# A helical minibinder against a cofactor biosynthesis domain

Any binder at this site had to cover small hydrophobic side chains interspersed with acids and amides, spread across a helix and a neighbouring strand. Burying the former is generally favourable, but stripping water from the latter costs energy unless new partners replace it.

The target was a bacterial dinitrogenase iron-molybdenum cofactor biosynthesis domain-containing protein: MKQNQKIAIPTNEGMLWPHFGKAPQVTIVIVEEGQIKESVIKQSPEHEHGAMPRFLAAEGCTDVVCGGLGQGAVQMLAELGIEVHAGAPALPVDQVLAMYLDDTIEYGDGSCHHDGCGGHHHHHE

The starting minibinder had 83 residues: GEEEEEEEFQELLRMMRRFSARNYERGDANFFEIIQRKYLRVLKKLKSSGGSSRPFRILSNMYRFHEIQYENFMEKKKKKKQQ

Its third helix made most of the contacts, reaching from target Thr104 across the helix bearing Asp94 and Ala98 to the strand bearing Glu38. All structures and binding effects here were computed, not measured, and may be mistaken. Every edit was to the binder, and each mutant was built on the best design so far, the working design.

## Ala21→Ser, Arg54→Glu and Met62→Arg

With these edits swapped in, the binder was predicted to end up far weaker. No reliable pose emerged. Arg54 had hydrogen-bonded to target Thr104, Met62 had packed against target Asp94 and Gln95, and Ala21 had only grazed target Glu13. Glutamate may have been repelled by this acidic surface, but no edit was isolated.

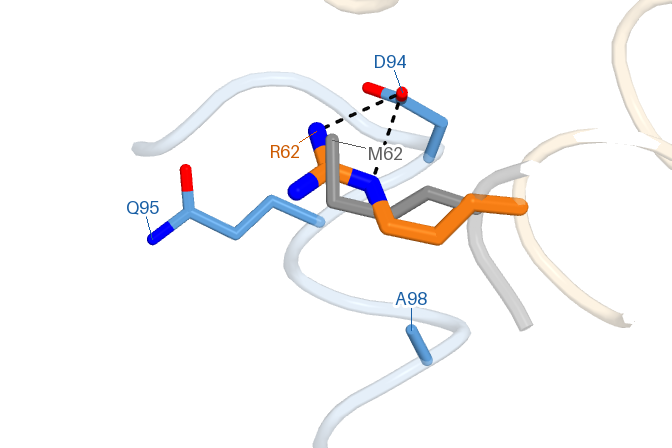
Met62→Arg near target Asp94, Gln95 and Ala98, with the old side chain gray, the new one orange and target residues blue. The close-ups each come from a single predicted structure, whose polar contacts are dashed; the description keeps to bonds found in a majority of the models.

## Arg54→His, Met62→Val and Phe65→Asn

Following these edits, the predicted complex was much less stable. Its pose was uncertain. Phe65 had covered target Ser39, Val93, Asp94 and Leu97, a partly hydrophobic patch that small, polar asparagine probably suited poorly. The other edits also shortened contacting side chains.

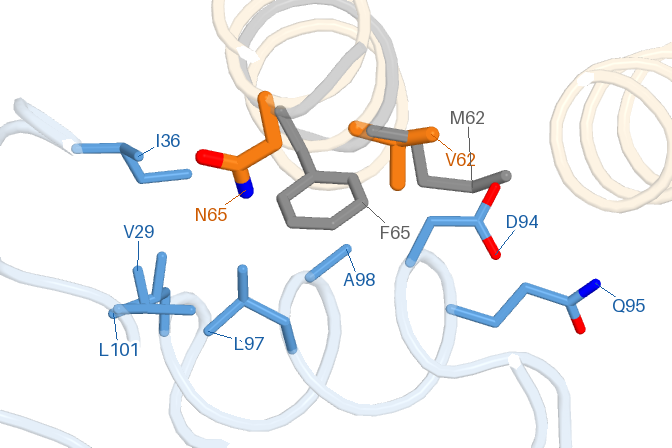
Phe65→Asn and Met62→Val, overlaid on the earlier pose, near target Asp94, Gln95 and Leu97.

## Leu13→Asn and Phe65→Trp

This mutant was a weaker predicted binder than the working design. Asn13 added a hydrogen bond to target Gln95, and Trp65 made one to target Ser39 while keeping the hydrophobic contacts. However, binder Ile58 and Asn61 lost their packing and hydrogen bond, respectively, with target Ala98. The larger ring may have displaced the helix.

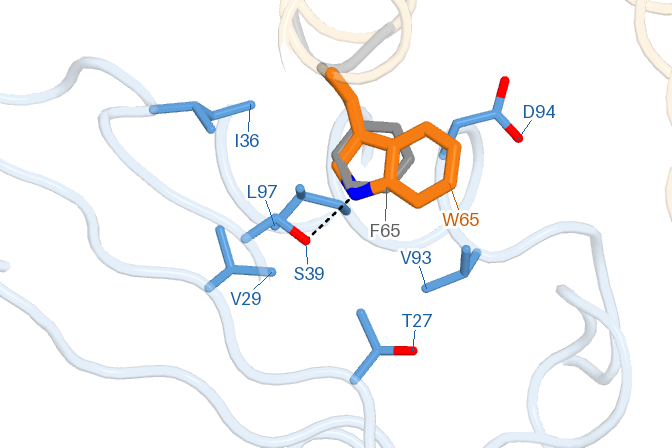
Phe65→Trp among target Ser39, Val93, Asp94 and Leu97.

## Arg54→Val, Asn61→Met and Ile68→Arg

Against the working design, this trio likely lost heavily on predicted binding. It could not be placed confidently. Valine and methionine side chains could not reproduce the hydrogen bonds to target Thr104 and the Ala98 backbone, while arginine replaced compact packing on target Glu38.

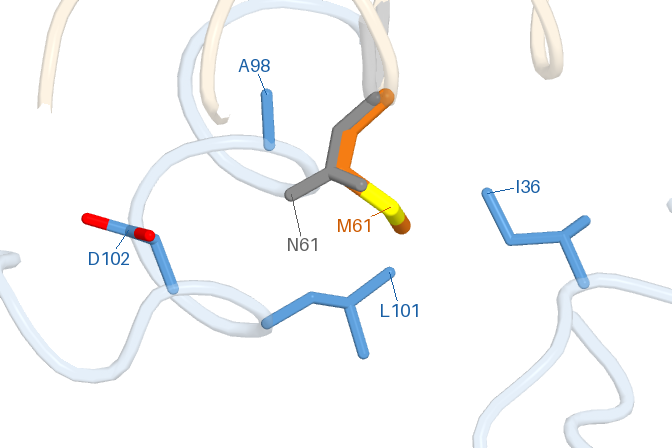
Asn61→Met, overlaid on the earlier pose, near target Ala98, Leu101 and Asp102.

## Ile68→His

The predicted call on this edit was a large reduction in binding. No dependable pose remained. Ile68 had rested on target Glu38, and a flat, polar ring was perhaps a poor substitute for its branched hydrocarbon.

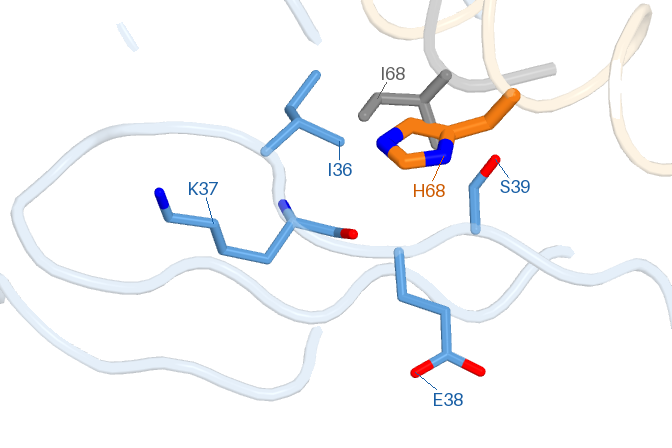
Ile68→His beside target Lys37, Glu38 and Ser39.

## Tyr24→Gln and Glu71→Arg

Swapping in this pair gave a stronger predicted binder, which became the working design. Glu71 had made no lasting contact, whereas Arg71 formed a salt bridge with target Glu38 and a hydrogen bond to the target Lys37 backbone. Gln24 gave up tyrosine's packing on target Gly14, Ile41 and Val93. Charge matching was a plausible, though not isolated, explanation.

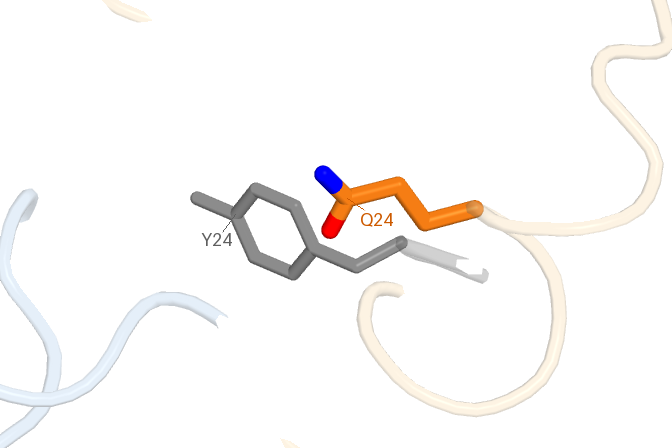
Tyr24→Gln, with the old binder overlaid on the new pose and no target residue close enough to draw.

## Arg54→Ser and Phe65→Val

After these edits, the complex was expected to be far less stable. The pose was unreliable. Serine probably fell short of target Thr104, and valine, although hydrophobic, offered much less surface to target Val93 and Leu97.

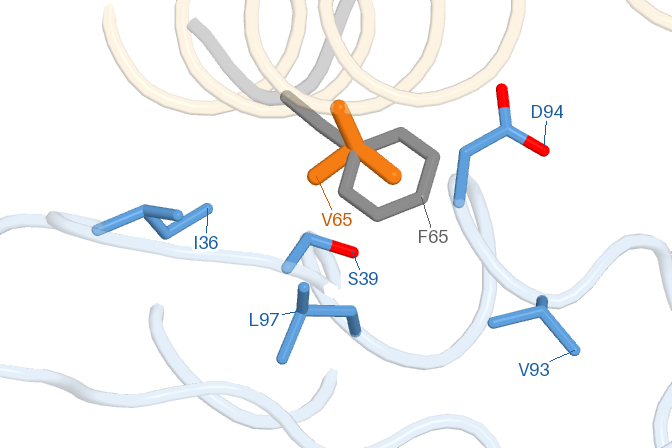
Phe65→Val near target Val93, Asp94 and Leu97.

## Arg17→Lys and Arg57→His

This mutant was a much weaker predicted binder. Arg57's salt bridge to target Asp102 dwindled to a glancing touch from histidine, which is shorter and mostly neutral. Lys17 only brushed target Pro92, where arginine had packed. Binder Arg54 and Ile58 also lost contacts, suggesting that this end of the helix had loosened.

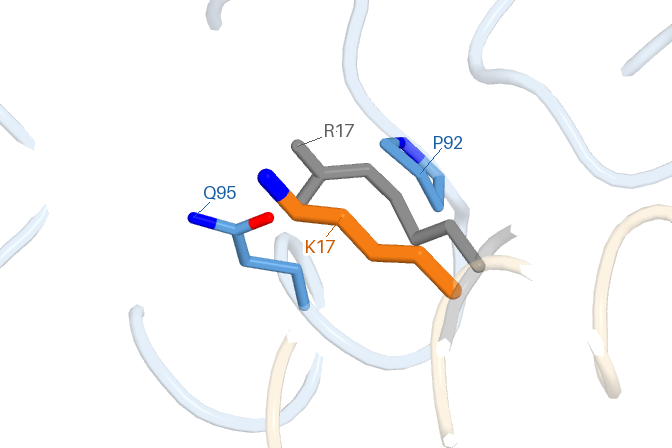
Arg17→Lys beside target Pro92 and Gln95.

## Asn61→Tyr, Met62→Gln and Arg71→Lys

Against the working design, these edits roughly tied on predicted binding and were not kept. Tyr61 extended packing from target Ala98 to Leu101 and Asp102. Gln62 hydrogen-bonded to target Asp94 but left Gln95, and binder Arg17 gained a salt bridge to that aspartate. Lys71 lost arginine's contacts with the strand, so gains and losses may have cancelled.

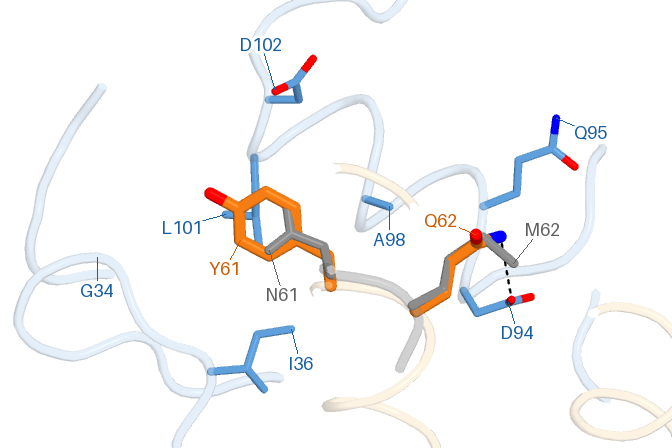
Asn61→Tyr and Met62→Gln near target Asp94, Ala98, Leu101 and Asp102.

## Ile58→Val

The prediction for this edit was reduced binding. Isoleucine had packed against target Ala98, Met99 and Asp102, whereas valine merely skimmed Ala98 and Asp102. One carbon fewer apparently left the space underfilled.

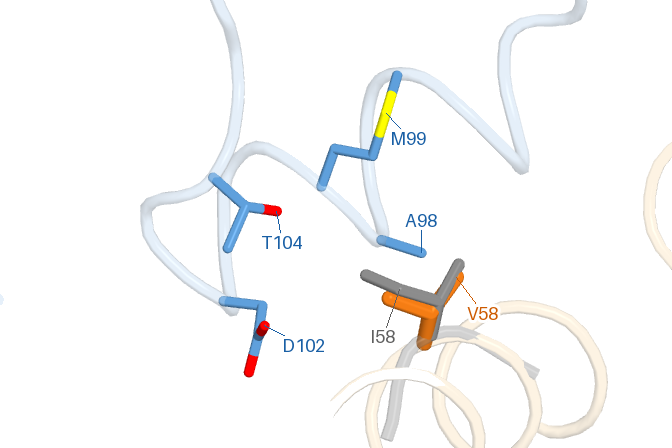
Ile58→Val facing target Ala98, Met99 and Asp102.

## Leu13→Lys and Arg57→Lys

With two lysines swapped in, the binder ended up far weaker in the prediction. Lys13 packed more closely on target Gln95, but Lys57 did not hold target Asp102, and binder Arg54 let go of target Thr104. Positive charge alone seemed insufficient, perhaps because lysine lacks arginine's reach and paired hydrogen-bond donors.

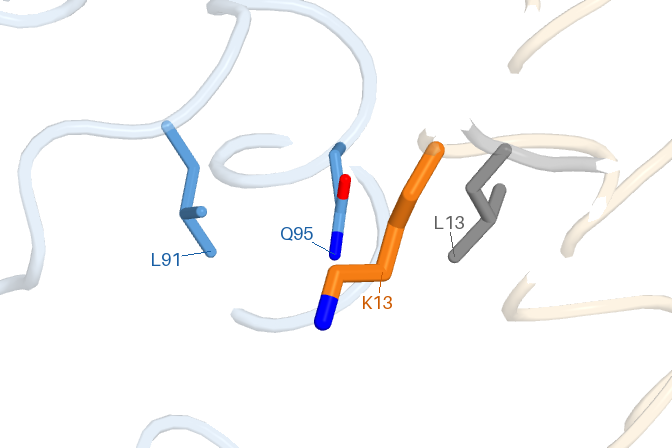
Leu13→Lys near target Leu91 and Gln95.

## Phe31→Leu

Following this edit, the modelled complex was more stable, and the mutant became the working design. Neither side chain, on the second helix, touched the target consistently, and binder His66 lost its hydrogen bond to target Asp94. The contacts did not explain the gain.

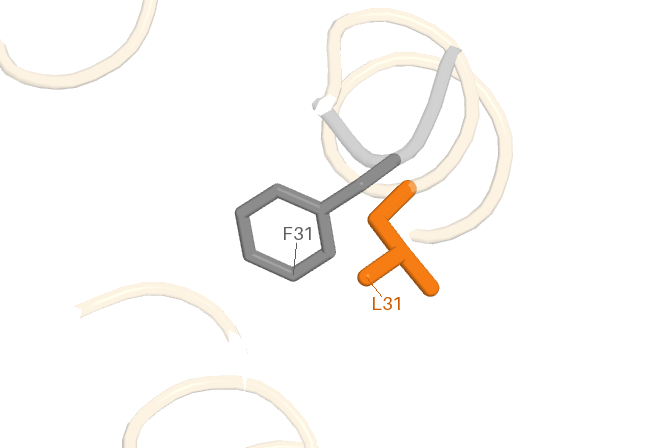
Phe31→Leu, with no target residue close enough to draw.

## Arg17→Ile, Gln24→Lys and Gln69→Tyr

This mutant was predicted to bind much more weakly. Tyr69 kept glutamine's hydrogen bond to target Ser39 and added packing on target Ile41. Ile17 only grazed target Gln95, and Lys24 loosened a contact that Gln24 had by then made with target Glu13. New polar contacts elsewhere apparently failed to offset losses at target Met99 and Thr104.

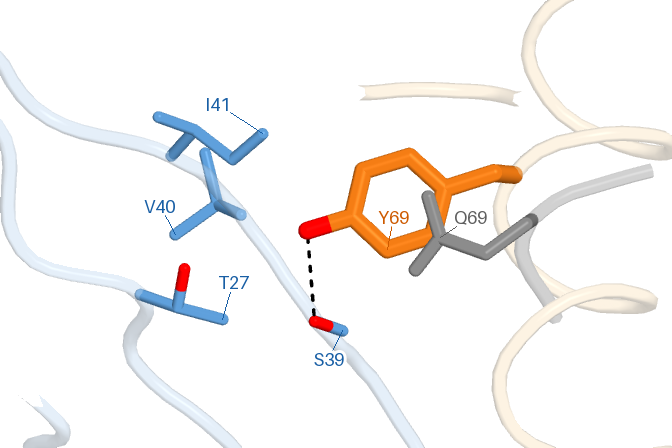
Gln69→Tyr beside target Ser39 and Ile41.

## Met16→Tyr, Gln24→Tyr and Asn72→Ser

Against the working design, this set likely lost by a wide margin on predicted binding. No trustworthy pose was found. Serine may have been too short for Asn72's hydrogen bond to the target Ser39 backbone, or the tyrosines too bulky near target Asp94 and Glu13.

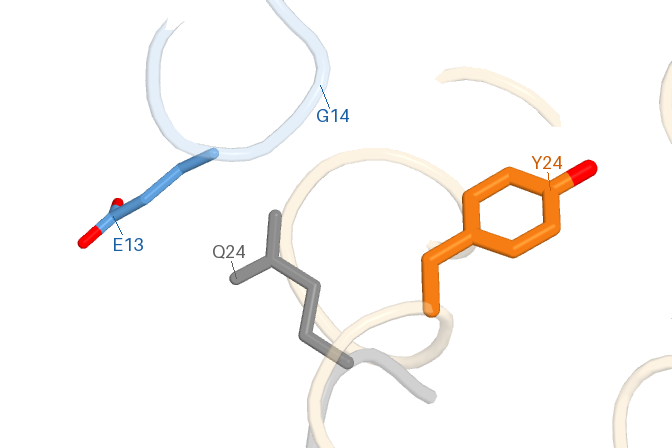
Gln24→Tyr near target Glu13 and Gly14.

## Tyr39→Pro

The predicted call here was sharply reduced binding. Binder Tyr39 had scarcely touched target Asp94, and proline made no lasting contact. Lacking a backbone NH, proline more probably disturbed the second helix and the fold supporting the interface.

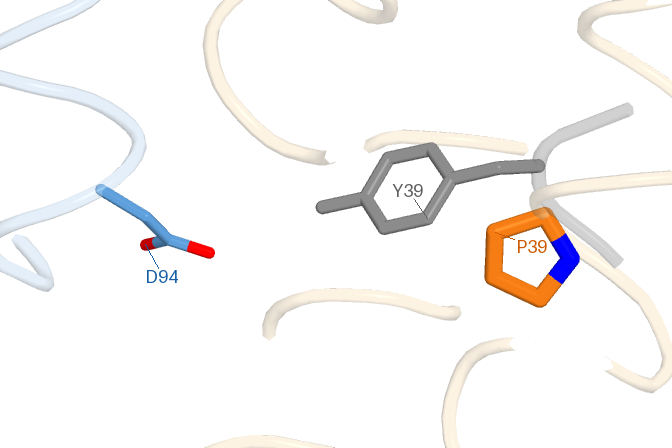
Tyr39→Pro near target Asp94.

## Asn61→Tyr

With tyrosine swapped in, the binder was expected to bind much like the working design, which stayed unchanged. Asn61 had regained a hydrogen bond to the target Ala98 backbone. Tyrosine traded it, seemingly evenly, for added packing on target Leu101 and Asp102.

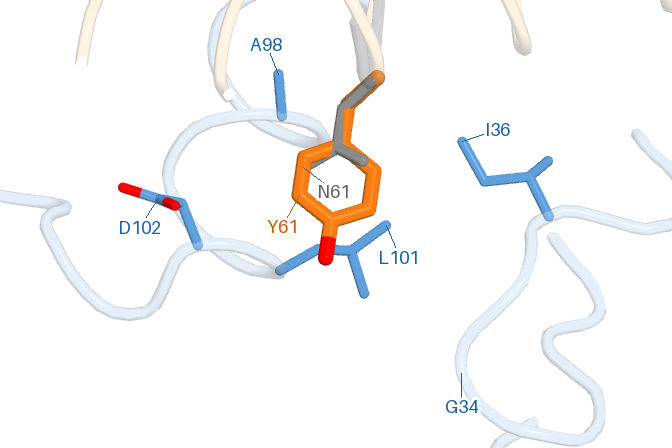
Asn61→Tyr against target Ala98, Leu101 and Asp102.

## Arg54→Ile and Gln69→Ser

Following these edits, the computed complex was much less stable. Hydrogen bonds to target Thr104 and Ser39 both disappeared, as did binder Ile58's packing on target Met99. Isoleucine could not donate a side-chain hydrogen bond, and serine was probably too short.

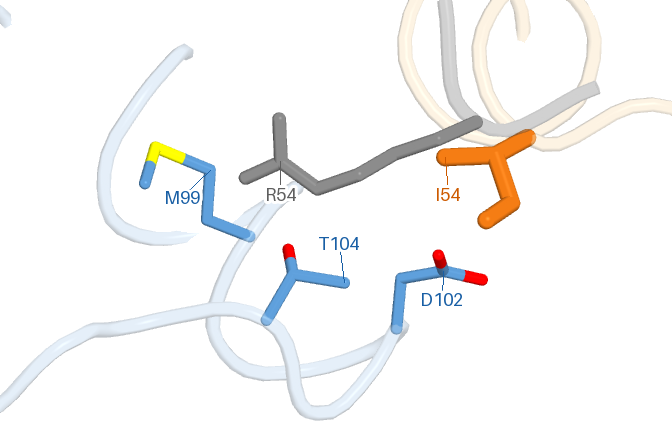
Arg54→Ile near target Met99, Asp102 and Thr104.

## Glu8→Leu, Glu25→Arg and Asn61→Tyr

This mutant was a stronger predicted binder and became the working design. Tyr61 repeated the exchange that had been neutral alone, implicating the other edits or the combination. Neither first-helix position touched the target steadily, but removing two negative charges may have eased repulsion from its acidic surface.

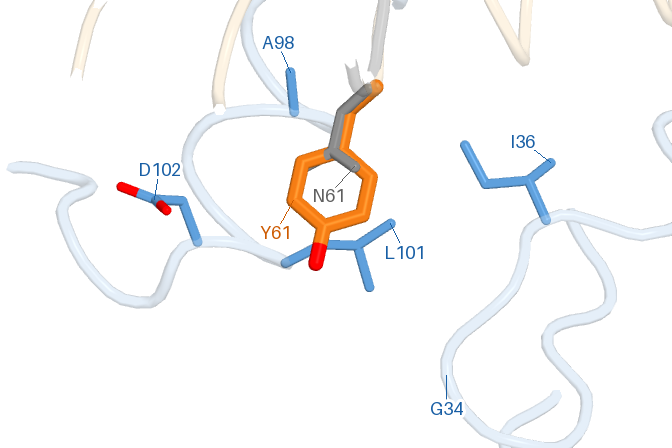
Asn61→Tyr beside target Ala98, Leu101 and Asp102.

## Arg17→His

Against the working design, this edit likely tied on predicted binding and was not kept. Histidine preserved packing on target Pro92 and added target Met15, suggesting that this peripheral contact did not require arginine.

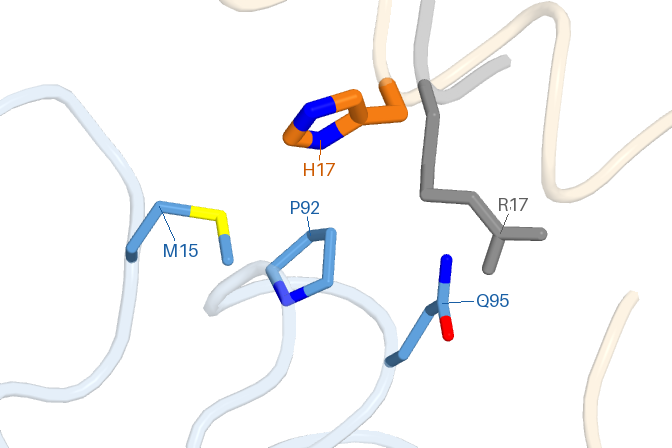
Arg17→His near target Met15, Pro92 and Gln95.

## What this target wants from a binder

The best design carried Glu8→Leu, Tyr24→Gln, Glu25→Arg, Phe31→Leu, Asn61→Tyr and Glu71→Arg. It had a confidently modelled interface and was predicted to bind far better than the start.

Its sequence was: GEEEEEELFQELLRMMRRFSARNQRRGDANLFEIIQRKYLRVLKKLKSSGGSSRPFRILSYMYRFHEIQYRNFMEKKKKKKQQ

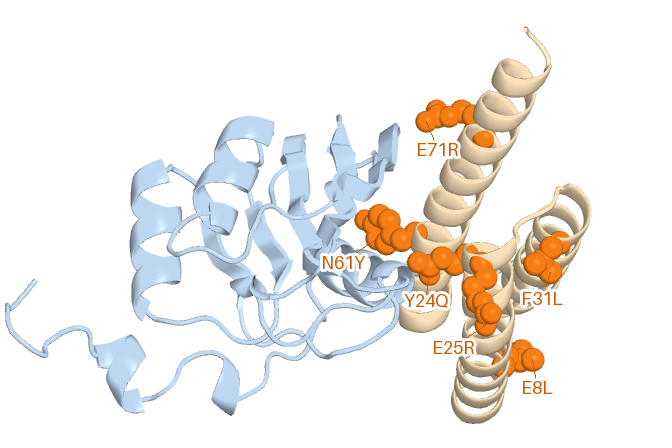
The final complex, with the target pale blue, the binder pale orange and side chains changed from the start as orange spheres.

The predictions favoured a third helix with close-fitting hydrophobic side chains: Ile58 against target Ala98 and Met99, Met62 against target Asp94 and Gln95, Phe65 over target Val93 and Leu97, and Ile68 along the target strand. Position 61 accepted asparagine or tyrosine. Long polar side chains flanked these, with Arg54 meeting target Thr104, Arg57 pairing with target Asp102, and Arg71 with target Glu38, while Arg64 and Asn72 hydrogen-bonded to the strand's backbone.

The clearest things to avoid, as single edits, were valine at binder position 58, histidine at 68 and proline at 39. Replacing Arg54, Arg57 or Phe65 always accompanied weaker predicted binding, although only alongside other edits. Away from the interface, the predictions favoured Leu31 and, less certainly, fewer acidic side chains.